The starting design is a 116-residue nanobody against a DUF3870 domain-containing protein, resting on a helix near the target's C-terminus and the loops around it.

Target sequence: MYASNTIYIVGDAKAPQNNPITEKFKSYFVAFVLERDTGEIIDADCSATIALTSQFVKHLFLHKNINDSHLADEIKGRYFGSSQKALLVALKDAQKKYNQIAALSTSS

Starting nanobody: QLQLVESGGGLVQAGGSMRLSCAASGSIEYYYMGWHRQAPGKQRELVAAINVGYTLYDDSVKGRFTISRDNTKNTVYLQMNSLKVEDTAVYYCARSGFSARRPKYWGQGTQVTVSS

In silico complex, binder last:
Amino acid sequence: MYASNTIYIVGDAKAPQNNPITEKFKSYFVAFVLERDTGEIIDADCSATIALTSQFVKHLFLHKNINDSHLADEIKGRYFGSSQKALLVALKDAQKKYNQIAALSTSS
Amino acid sequence: QLQLVESGGGLVQAGGSMRLSCAASGSIEYYYMGWHRQAPGKQRELVAAINVGYTLYDDSVKGRFTISRDNTKNTVYLQMNSLKVEDTAVYYCARSGFSARRPKYWGQGTQVTVSS
Repeated sequence: MYASNTIYIVGDAKAPQNNPITEKFKSYFVAFVLERDTGEIIDADCSATIALTSQFVKHLFLHKNINDSHLADEIKGRYFGSSQKALLVALKDAQKKYNQIAALSTSS
Repeated sequence: QLQLVESGGGLVQAGGSMRLSCAASGSIEYYYMGWHRQAPGKQRELVAAINVGYTLYDDSVKGRFTISRDNTKNTVYLQMNSLKVEDTAVYYCARSGFSARRPKYWGQGTQVTVSS
């Protein structure tokens, strides 16, 4: 159970389709549970087919800050799966969403 | 507890320029840092805010004011150009909790007076 001061943000990436038979395009995403006021990553998950991948990606981010400029470097240096670029795009999208929500919010 | 100290305010002629600085006693890297201003008889209003390369500006200052920061010095700046009499206000440095528009921590303010 997550504390009431957490928020849920999903970053999305769409890989280009180049096979007409597989029109279904699985959108890649990374999900974060963040402590709202600090941006601390409380939990994370991603669109993965195996649990090992999800756990590794979670622990890549856990206890770091969503706005940490080094998160992308951790992915580039430690995540050598075929979805590396998609994960980078999804991370950037999540960062954008968090900061846009914070920019528009009127609640303290 | 975070302390924010503004400097650089004063008297300036209309059309002139001024740079405000805000020194923070702690890290600002992950947060919106902002400048708000309060003119006599008005509510305090957001002027500009910055976080991780994301900036926002009030429409009345776009193209004239520039917010920037130096994370290694825990300092945020407001460069104010083409100043107008209506820019006269007390300017407050602020650090967000969540909302860039409703910060949790405030400085004491620095007076900026633009004379015609």

All structures and binding effects here come from computation rather than measurement. Numbering runs sequentially along each chain, not by an antibody scheme, and residues belong to the binder unless marked as the target's.

In CDR1, Y30 lies against target loop residues N65, N67 and D68. Nearby Y32 meets the target helix, as do N51, Y54 and L56 of CDR2. In CDR3, F98 sits between that helix and target R36 and D37, while residues 99 to 102 hydrogen-bond to the target backbone where the helix gives way to a tail.

## Trial 1: Position 100

Q: Does A100M in CDR3 favour binding or disfavour it?

A: It is predicted to disfavour it. A100 makes a backbone-to-backbone hydrogen bond with target A102. Methionine could in principle keep that bond, but the variant has no reliable pose, so contacts cannot explain the loss.

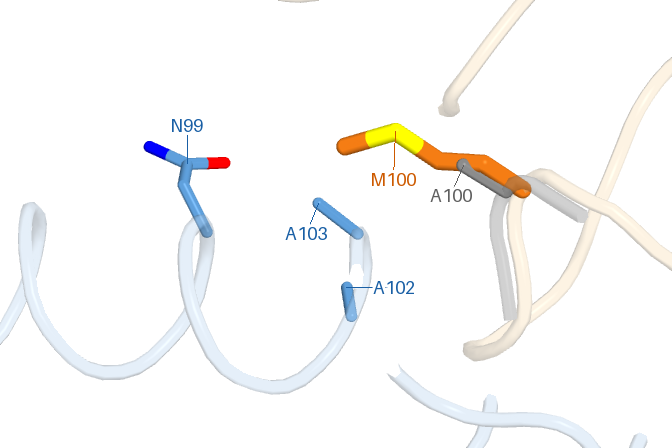
A100M beside target N99, A102 and A103, with the old side chain gray, the new one orange and the target's residues blue. Dashes in these pictures mark polar contacts in a single prediction; the text goes by what most predictions agree on, which may be fewer bonds.

## Trial 2: Along CDR3

Q: Is G97S/A100M/R102K tolerated without loss of affinity?

A: No, predicted affinity is lost. G97 only grazes target D37, while R102 lies against target T106 and bonds to its backbone. Lysine keeps the charge with fewer hydrogen-bond donors, but the variant's placement is uncertain and no single mutation can be blamed.

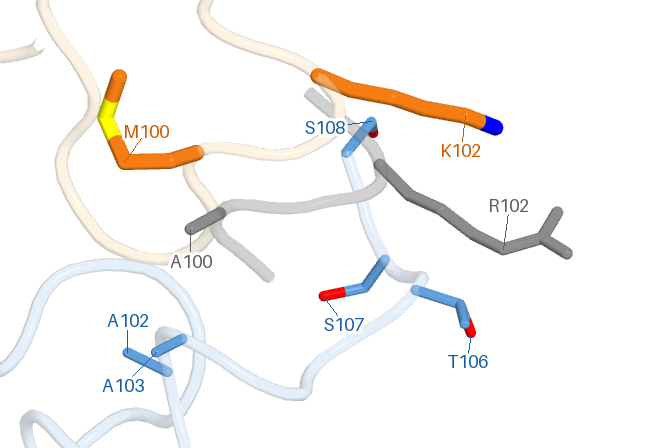
R102K and A100M with target A102, A103 and T106 to S108.

## Trial 3: Proline in CDR1

Q: Verdict on Y30P?

A: Detrimental, by prediction. Proline removes the aromatic ring from beside target N65, N67 and D68, and may disturb this position's backbone hydrogen bond to target N67. No dependable pose is available to confirm this, and the starting design stays.

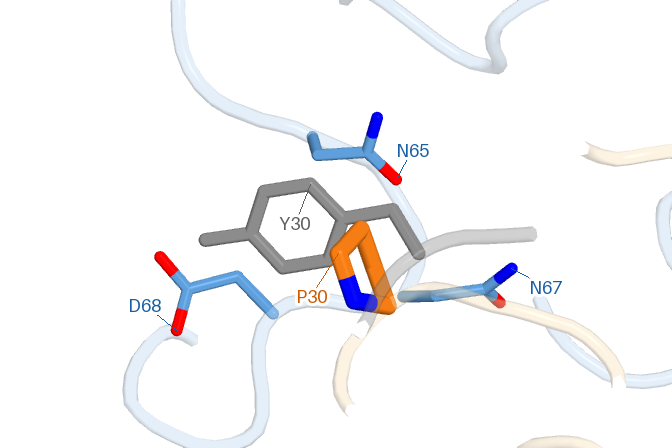
Y30P beside target N65, N67 and D68.

## Trial 4: All three loops

Q: Does the E29D/V52N/G53N/A100M variant represent an improvement in binding?

A: Yes, a predicted improvement, and it becomes the best design so far. Where E29 hardly reaches target S69, the shorter D29 hydrogen-bonds to its side chain and backbone, despite the like charge of target D68 nearby. V52 merely rests on target N67, whereas N52 bonds to that residue's backbone and touches target S69. N53, replacing a glycine with no steady contact, bonds to target N67 and leans on target Q95.

M100 lies across target N99, A102 and A103. Elsewhere, Y54 takes over contact with target A103 from Y32, Y32 shifts its bond from the backbone of target N99 to the side chain, and Y30 loses its backbone bond. Short polar groups plausibly suit this polar target loop, though credit cannot be divided. A100M, unfavourable alone, is carried forward in this company.

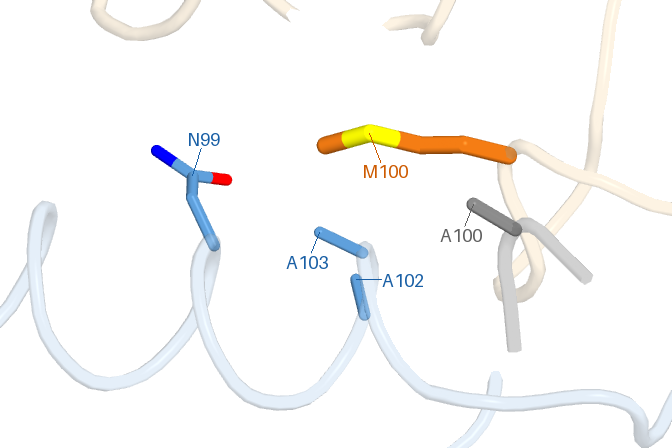
A100M with target N99, A102 and A103.

## Trial 5: CDR2 and position 98

Q: Does N51Y/N52T/N53H/F98I bring stronger binding than the best design so far?

A: No, modelled binding weakens sharply, and no clear pose emerges. The replaced asparagines hydrogen-bond to target N99 and N67, and F98 nestles among target R36, D37, Y98, I101, A102 and S105. Both polar pairing and ring packing probably suffer.

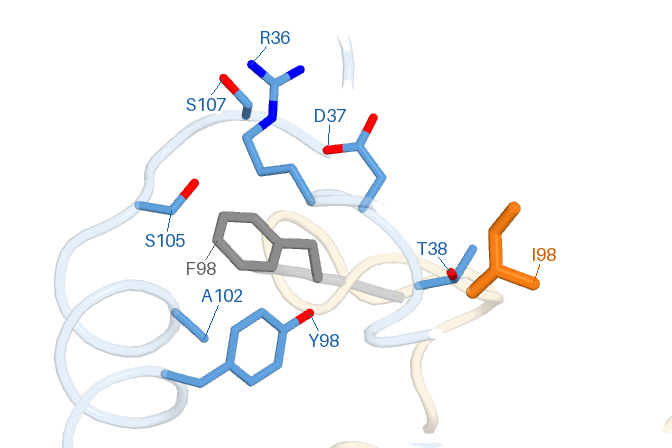
F98I laid onto the earlier design's pose, near target R36, D37, Y98, A102 and S105.

## Trial 6: Glycine in CDR1

Q: Does Y30G favour binding or disfavour it?

A: It strongly disfavours predicted binding. Y30 covers target N65, N67 and D68, whereas glycine offers no side chain and loosens the backbone. Either effect could explain why the variant cannot be placed reliably.

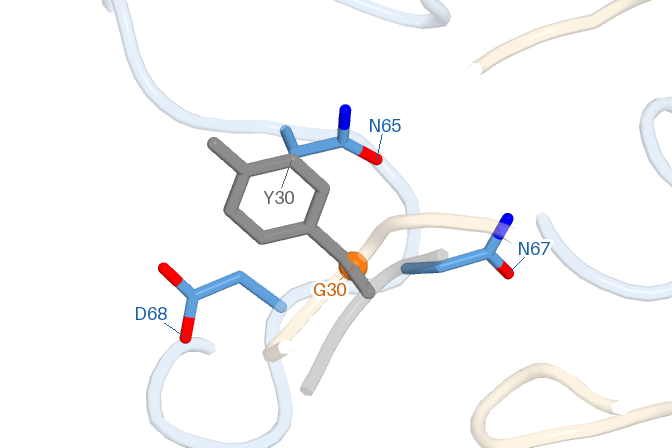
Y30G beside target N65, N67 and D68.

## Trial 7: Around the target helix

Q: Is Y32M/L56W/F98L/K104T tolerated without loss of affinity?

A: No, much of the computed affinity is lost, and the pose is uncertain. L56 and K104 only brush the target beforehand. Suspicion therefore falls on losing the F98 ring or the Y32 hydrogen bonds to target N67 and N99, although bulky tryptophan could also interfere.

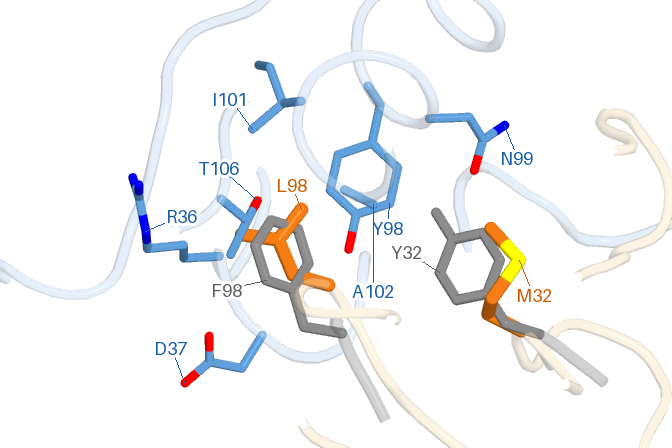
F98L and Y32M among target R36, D37, Y98, N99, I101 and A102.

## Trial 8: Position 30 revisited

Q: Verdict on Y30P, now added to the trial 4 design?

A: Detrimental to predicted binding. This time the contacts can be read: P30 still touches target N65 and N67 but loses tyrosine's reach to target D68. In this setting, the smaller footprint may account for the decline.

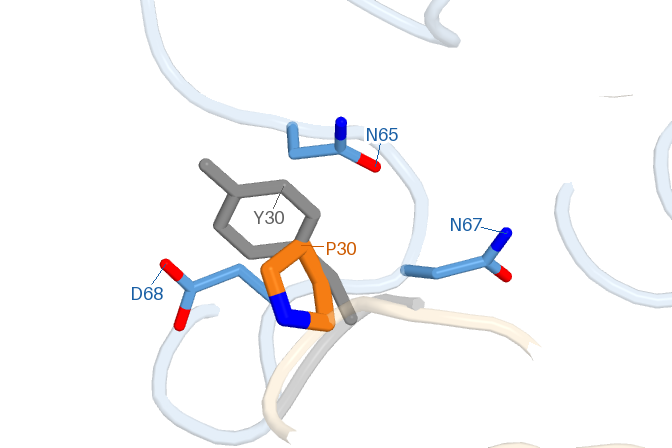
Y30P with target N65, N67 and D68.

## Trial 9: Position 97

Q: Does the G97S variant represent an improvement in binding?

A: Yes, a computed improvement, and S97 joins the best design so far. Glycine scarcely meets target D37, while serine hydrogen-bonds to its backbone. Because the mutation comes alone, it earns the credit. A small hydroxyl group probably bridges the gap and steadies CDR3 beside F98.

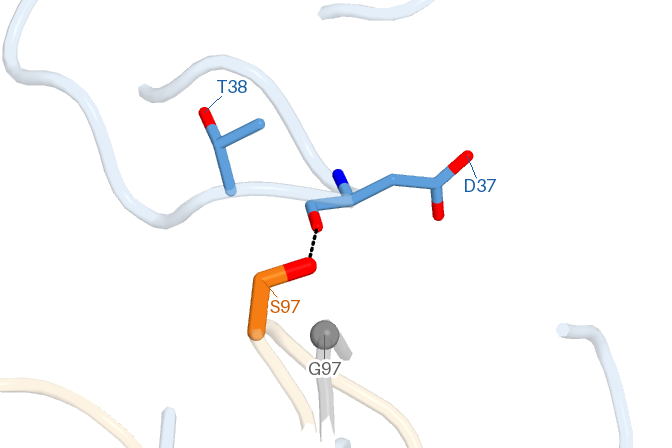
G97S beside target D37 and T38.

## Trial 10: CDR2 and CDR3

Q: Does Y54E/L56I/F98M/S99P bind more strongly than the best design so far?

A: No, predicted binding is far weaker, with no trustworthy pose. Y54 spreads over target N99, Q100 and A103, L56 touches target A103, and S99 bonds to the backbone of target S105. Removing the Y54 and F98 rings and the serine hydroxyl plausibly undermines contact along the helix and tail.

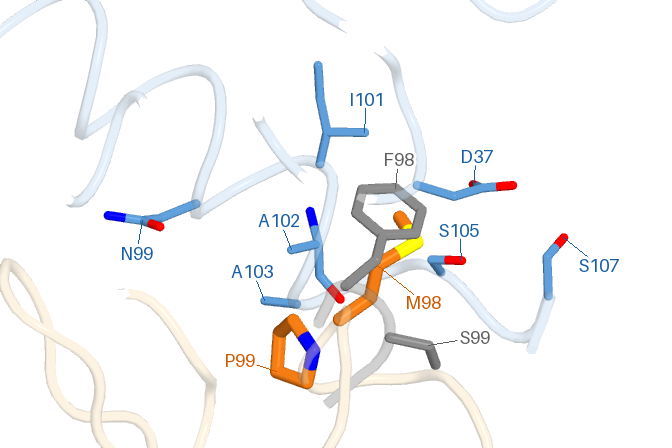
F98M and S99P laid onto the earlier design's pose, near target D37, I101, A102 and S105.

## Trial 11: Positions 56, 98 and 102

Q: Does L56V/F98M/R102A favour binding or disfavour it?

A: It is predicted to disfavour it heavily. Shorter side chains may no longer reach target A103 from position 56 or target T106 from position 102, and flexible methionine lacks the flat face of F98. Without a settled pose, these remain inferences.

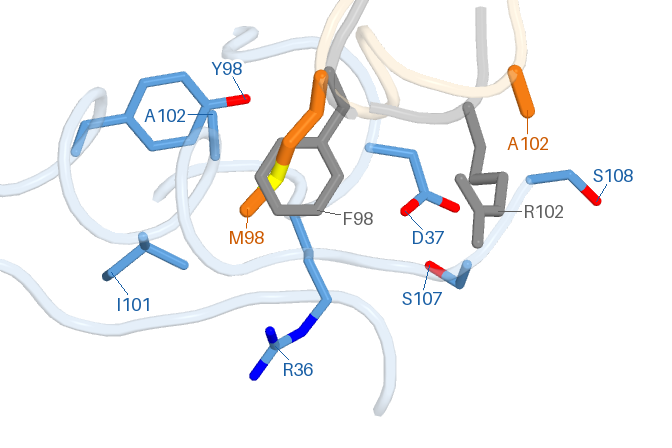
F98M and R102A with target R36, D37, Y98, I101, A102, S107 and S108.

## Trial 12: CDR1 and position 102

Q: Is Y30P/Y32S/R102K tolerated without loss of affinity?

A: Yes, and predicted affinity even improves greatly, making this the best design so far. P30 keeps contact with target N65 but leaves target N67. S32 has no steady contact, giving up tyrosine's hydrogen bonds to target N67 and N99 and its packing against the helix. K102 rests on target T106 as arginine does, and M100 gains contact with target N99.

These contacts do not explain so large a gain. Perhaps a smaller residue at 32 lets the neighbouring loops settle and accommodates proline, which is unfavourable alone in earlier designs. The three mutations go forward together.

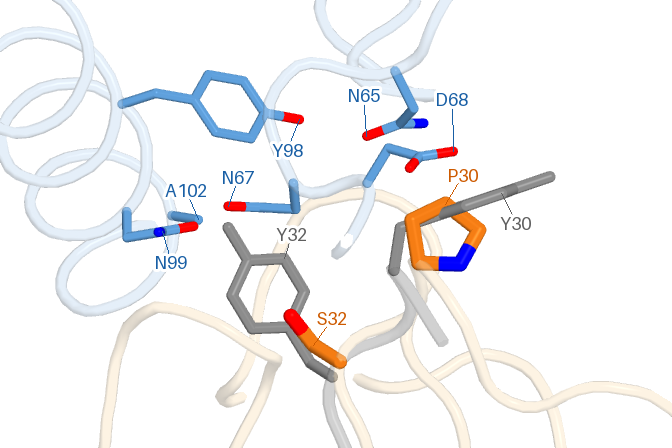
Y30P and Y32S with target N65, N67, D68, Y98, N99 and A102.

## Trial 13: Positions 52, 97 and 100

Q: Verdict on N52S/S97G/M100P?

A: Severely detrimental, as modelled. S52 loses the bond to the backbone of target N67, and G97 the bond to that of target D37. P100, lacking an amide hydrogen, loses the backbone bond to target A102 and touches only target A103. Y54 and L56 also lose some helix contact, and new CDR3 contacts with target S107 and S108 apparently cannot compensate.

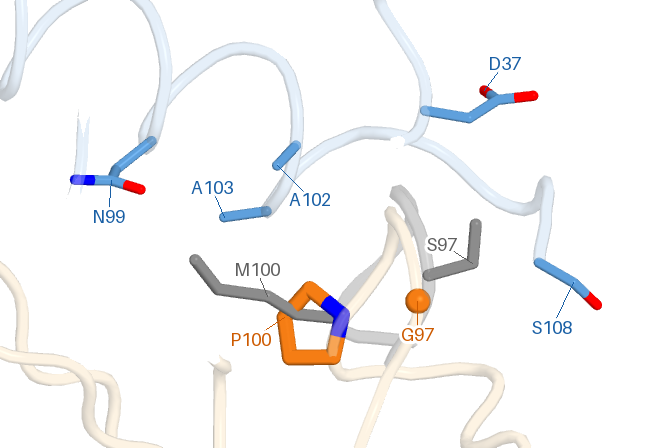
M100P and S97G with target D37, N99, A102, A103 and S108.

## Trial 14: Positions 30, 100 and 101

Q: Does the P30Y/M100V/R101Q variant represent an improvement in binding?

A: No, a large predicted regression. Y30 adds contact with target D68, and Q101 preserves the bond to the backbone of target A103. V100 keeps its backbone bond but, unlike methionine, misses target N99. Meanwhile D29 loses its bond to the backbone of target S69, Y54 leaves target Q100, and L56 leaves target A103. The cost seems spread across the interface.

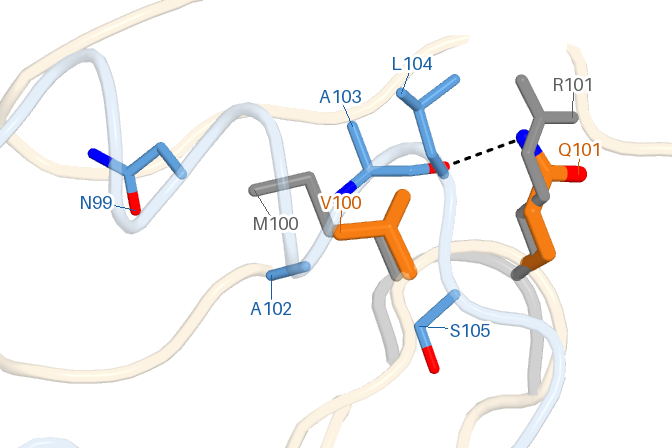
M100V and R101Q beside target N99 and A102 to S105.

## Trial 15: Branched side chains

Q: Does N52T/F98I/S99I bring stronger binding than the best design so far?

A: No, computed binding falls steeply, leaving the pose in doubt. N52 and S99 bond to the target backbone at N67 and S105 respectively. Threonine has less reach than asparagine, and isoleucine supplies neither serine's hydroxyl nor the F98 ring, so each could contribute.

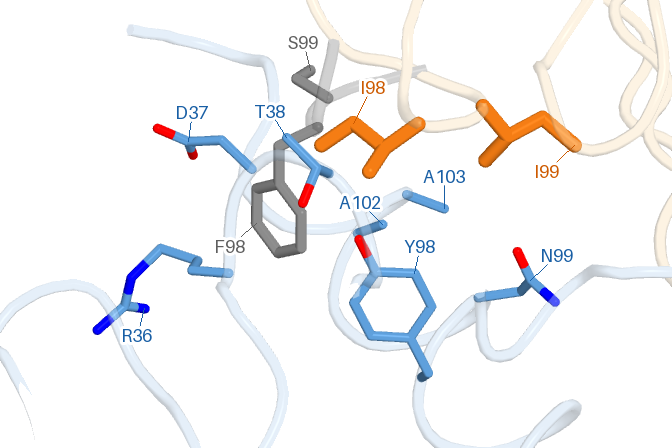
F98I and S99I near target R36, D37, Y98, N99, A102 and A103.

## Trial 16: CDR2 and position 101

Q: Does N52Q/Y54Q/R101L favour binding or disfavour it?

A: It greatly disfavours modelled binding, and no convincing pose results. Glutamine may be too long to copy the N52 bond to target N67 and too narrow to cover the helix as Y54 does. Leucine may also disturb the R101 bond to the backbone of target A103.

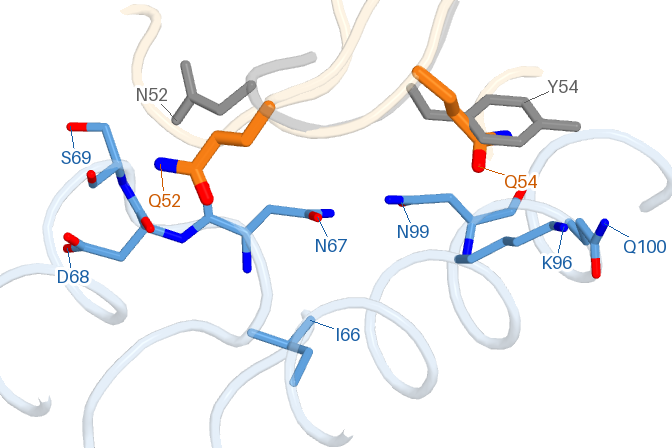
Y54Q and N52Q laid onto the earlier design's pose, near target N67, S69, K96, N99 and Q100.

## Trial 17: Position 99

Q: Is S99W tolerated without loss of affinity?

A: No, expected affinity drops a long way. S99 sits against target S105 and bonds to its backbone. Tryptophan removes the hydroxyl and probably crowds this close approach, though its own placement is unresolved.

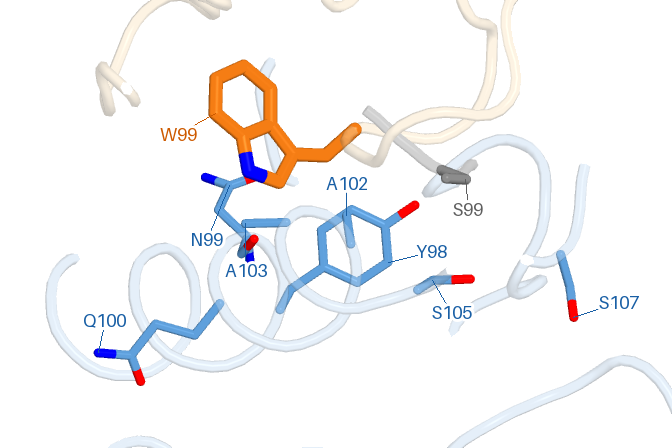
S99W laid onto the earlier design's pose, near target A102, A103, S105 and S107.

## Trial 18: Serine at position 100

Q: Verdict on M100S?

A: Highly detrimental in the prediction, with no reliable pose. M100 covers target N99, A102 and A103 while bonding backbone to backbone with target A102. Serine could keep that bond, which suggests that this design depends on methionine's long nonpolar side chain lying over the target alanines.

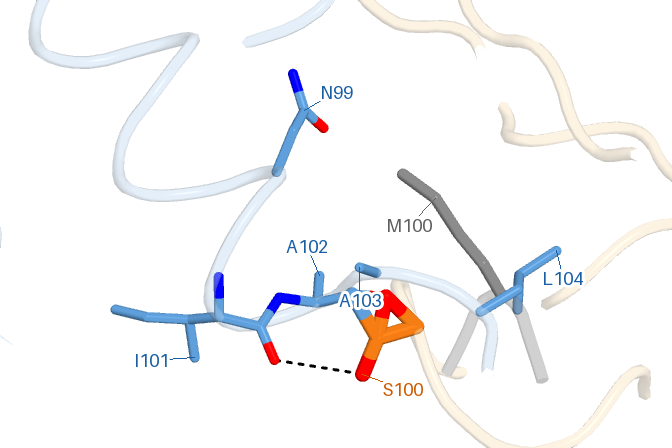
M100S beside target N99 and I101 to L104.

## Trial 19: Positions 29, 97 and 98

Q: Does the D29E/S97E/F98I variant represent an improvement in binding?

A: No, a major predicted regression. E29 may overreach the bonds D29 makes with target S69, E97 replaces a hydrogen-bond donor with a negative charge near target D37, and I98 lacks the aromatic ring. The pose is too uncertain to separate these possibilities.

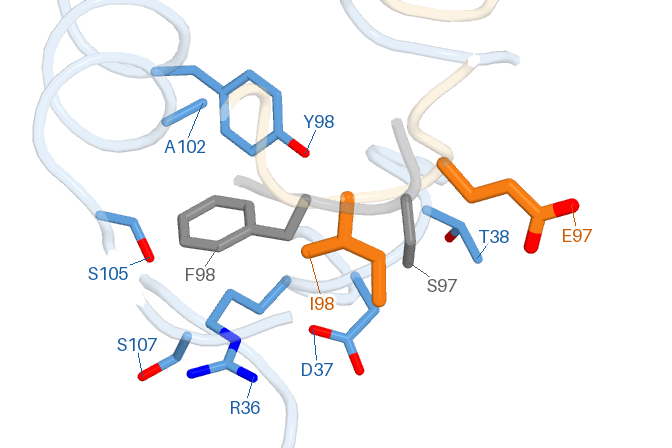
F98I and S97E laid onto the earlier design's pose, near target R36, D37, T38, Y98 and S105.

## What this target wants

The best design overall comes from trial 12. It carries E29D/Y30P/Y32S/V52N/G53N/G97S/A100M/R102K and is predicted to bind far better than the start, with a confidently modelled interface.

Final nanobody: QLQLVESGGGLVQAGGSMRLSCAASGSIDPYSMGWHRQAPGKQRELVAAINNNYTLYDDSVKGRFTISRDNTKNTVYLQMNSLKVEDTAVYYCARSSFSMRKPKYWGQGTQVTVSS

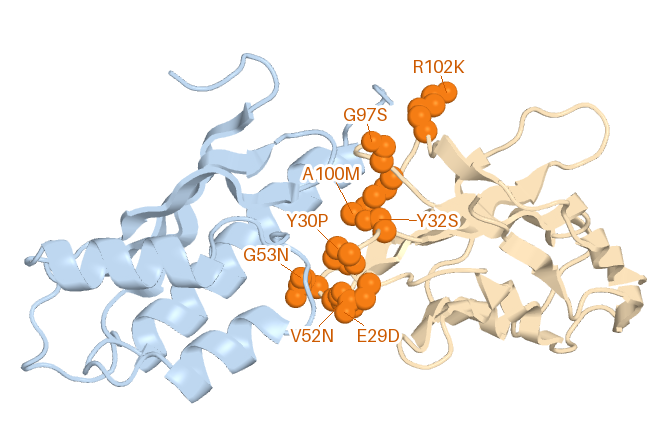
The whole final complex, with the target pale blue, the binder pale orange and side chains that differ from the start as orange spheres.

The predictions favour broad or long side chains against the target helix: F98 between the helix and target R36 and D37, M100 over target A102 and A103, and Y54 alongside, with L56 nearby. Every variant replacing F98 fares far worse, although none changes it alone.

Around that core, they favour short hydrogen-bonding side chains. D29, N52 and N53 engage target N67 and S69, N51 meets target N99, and S97 and S99 reach the target backbone at D37 and S105. R101 and K102 continue the contact towards the tail. P30 is favoured in combination with S32 and K102, a reminder to judge each mutation in its setting.

The predictions argue most directly against glycine at 30, tryptophan at 99 and serine at 100. With less certainty about the individual cause, they also discourage proline or valine at 100, replacing the CDR2 asparagines, and giving up the aromatic rings at 54 and 98.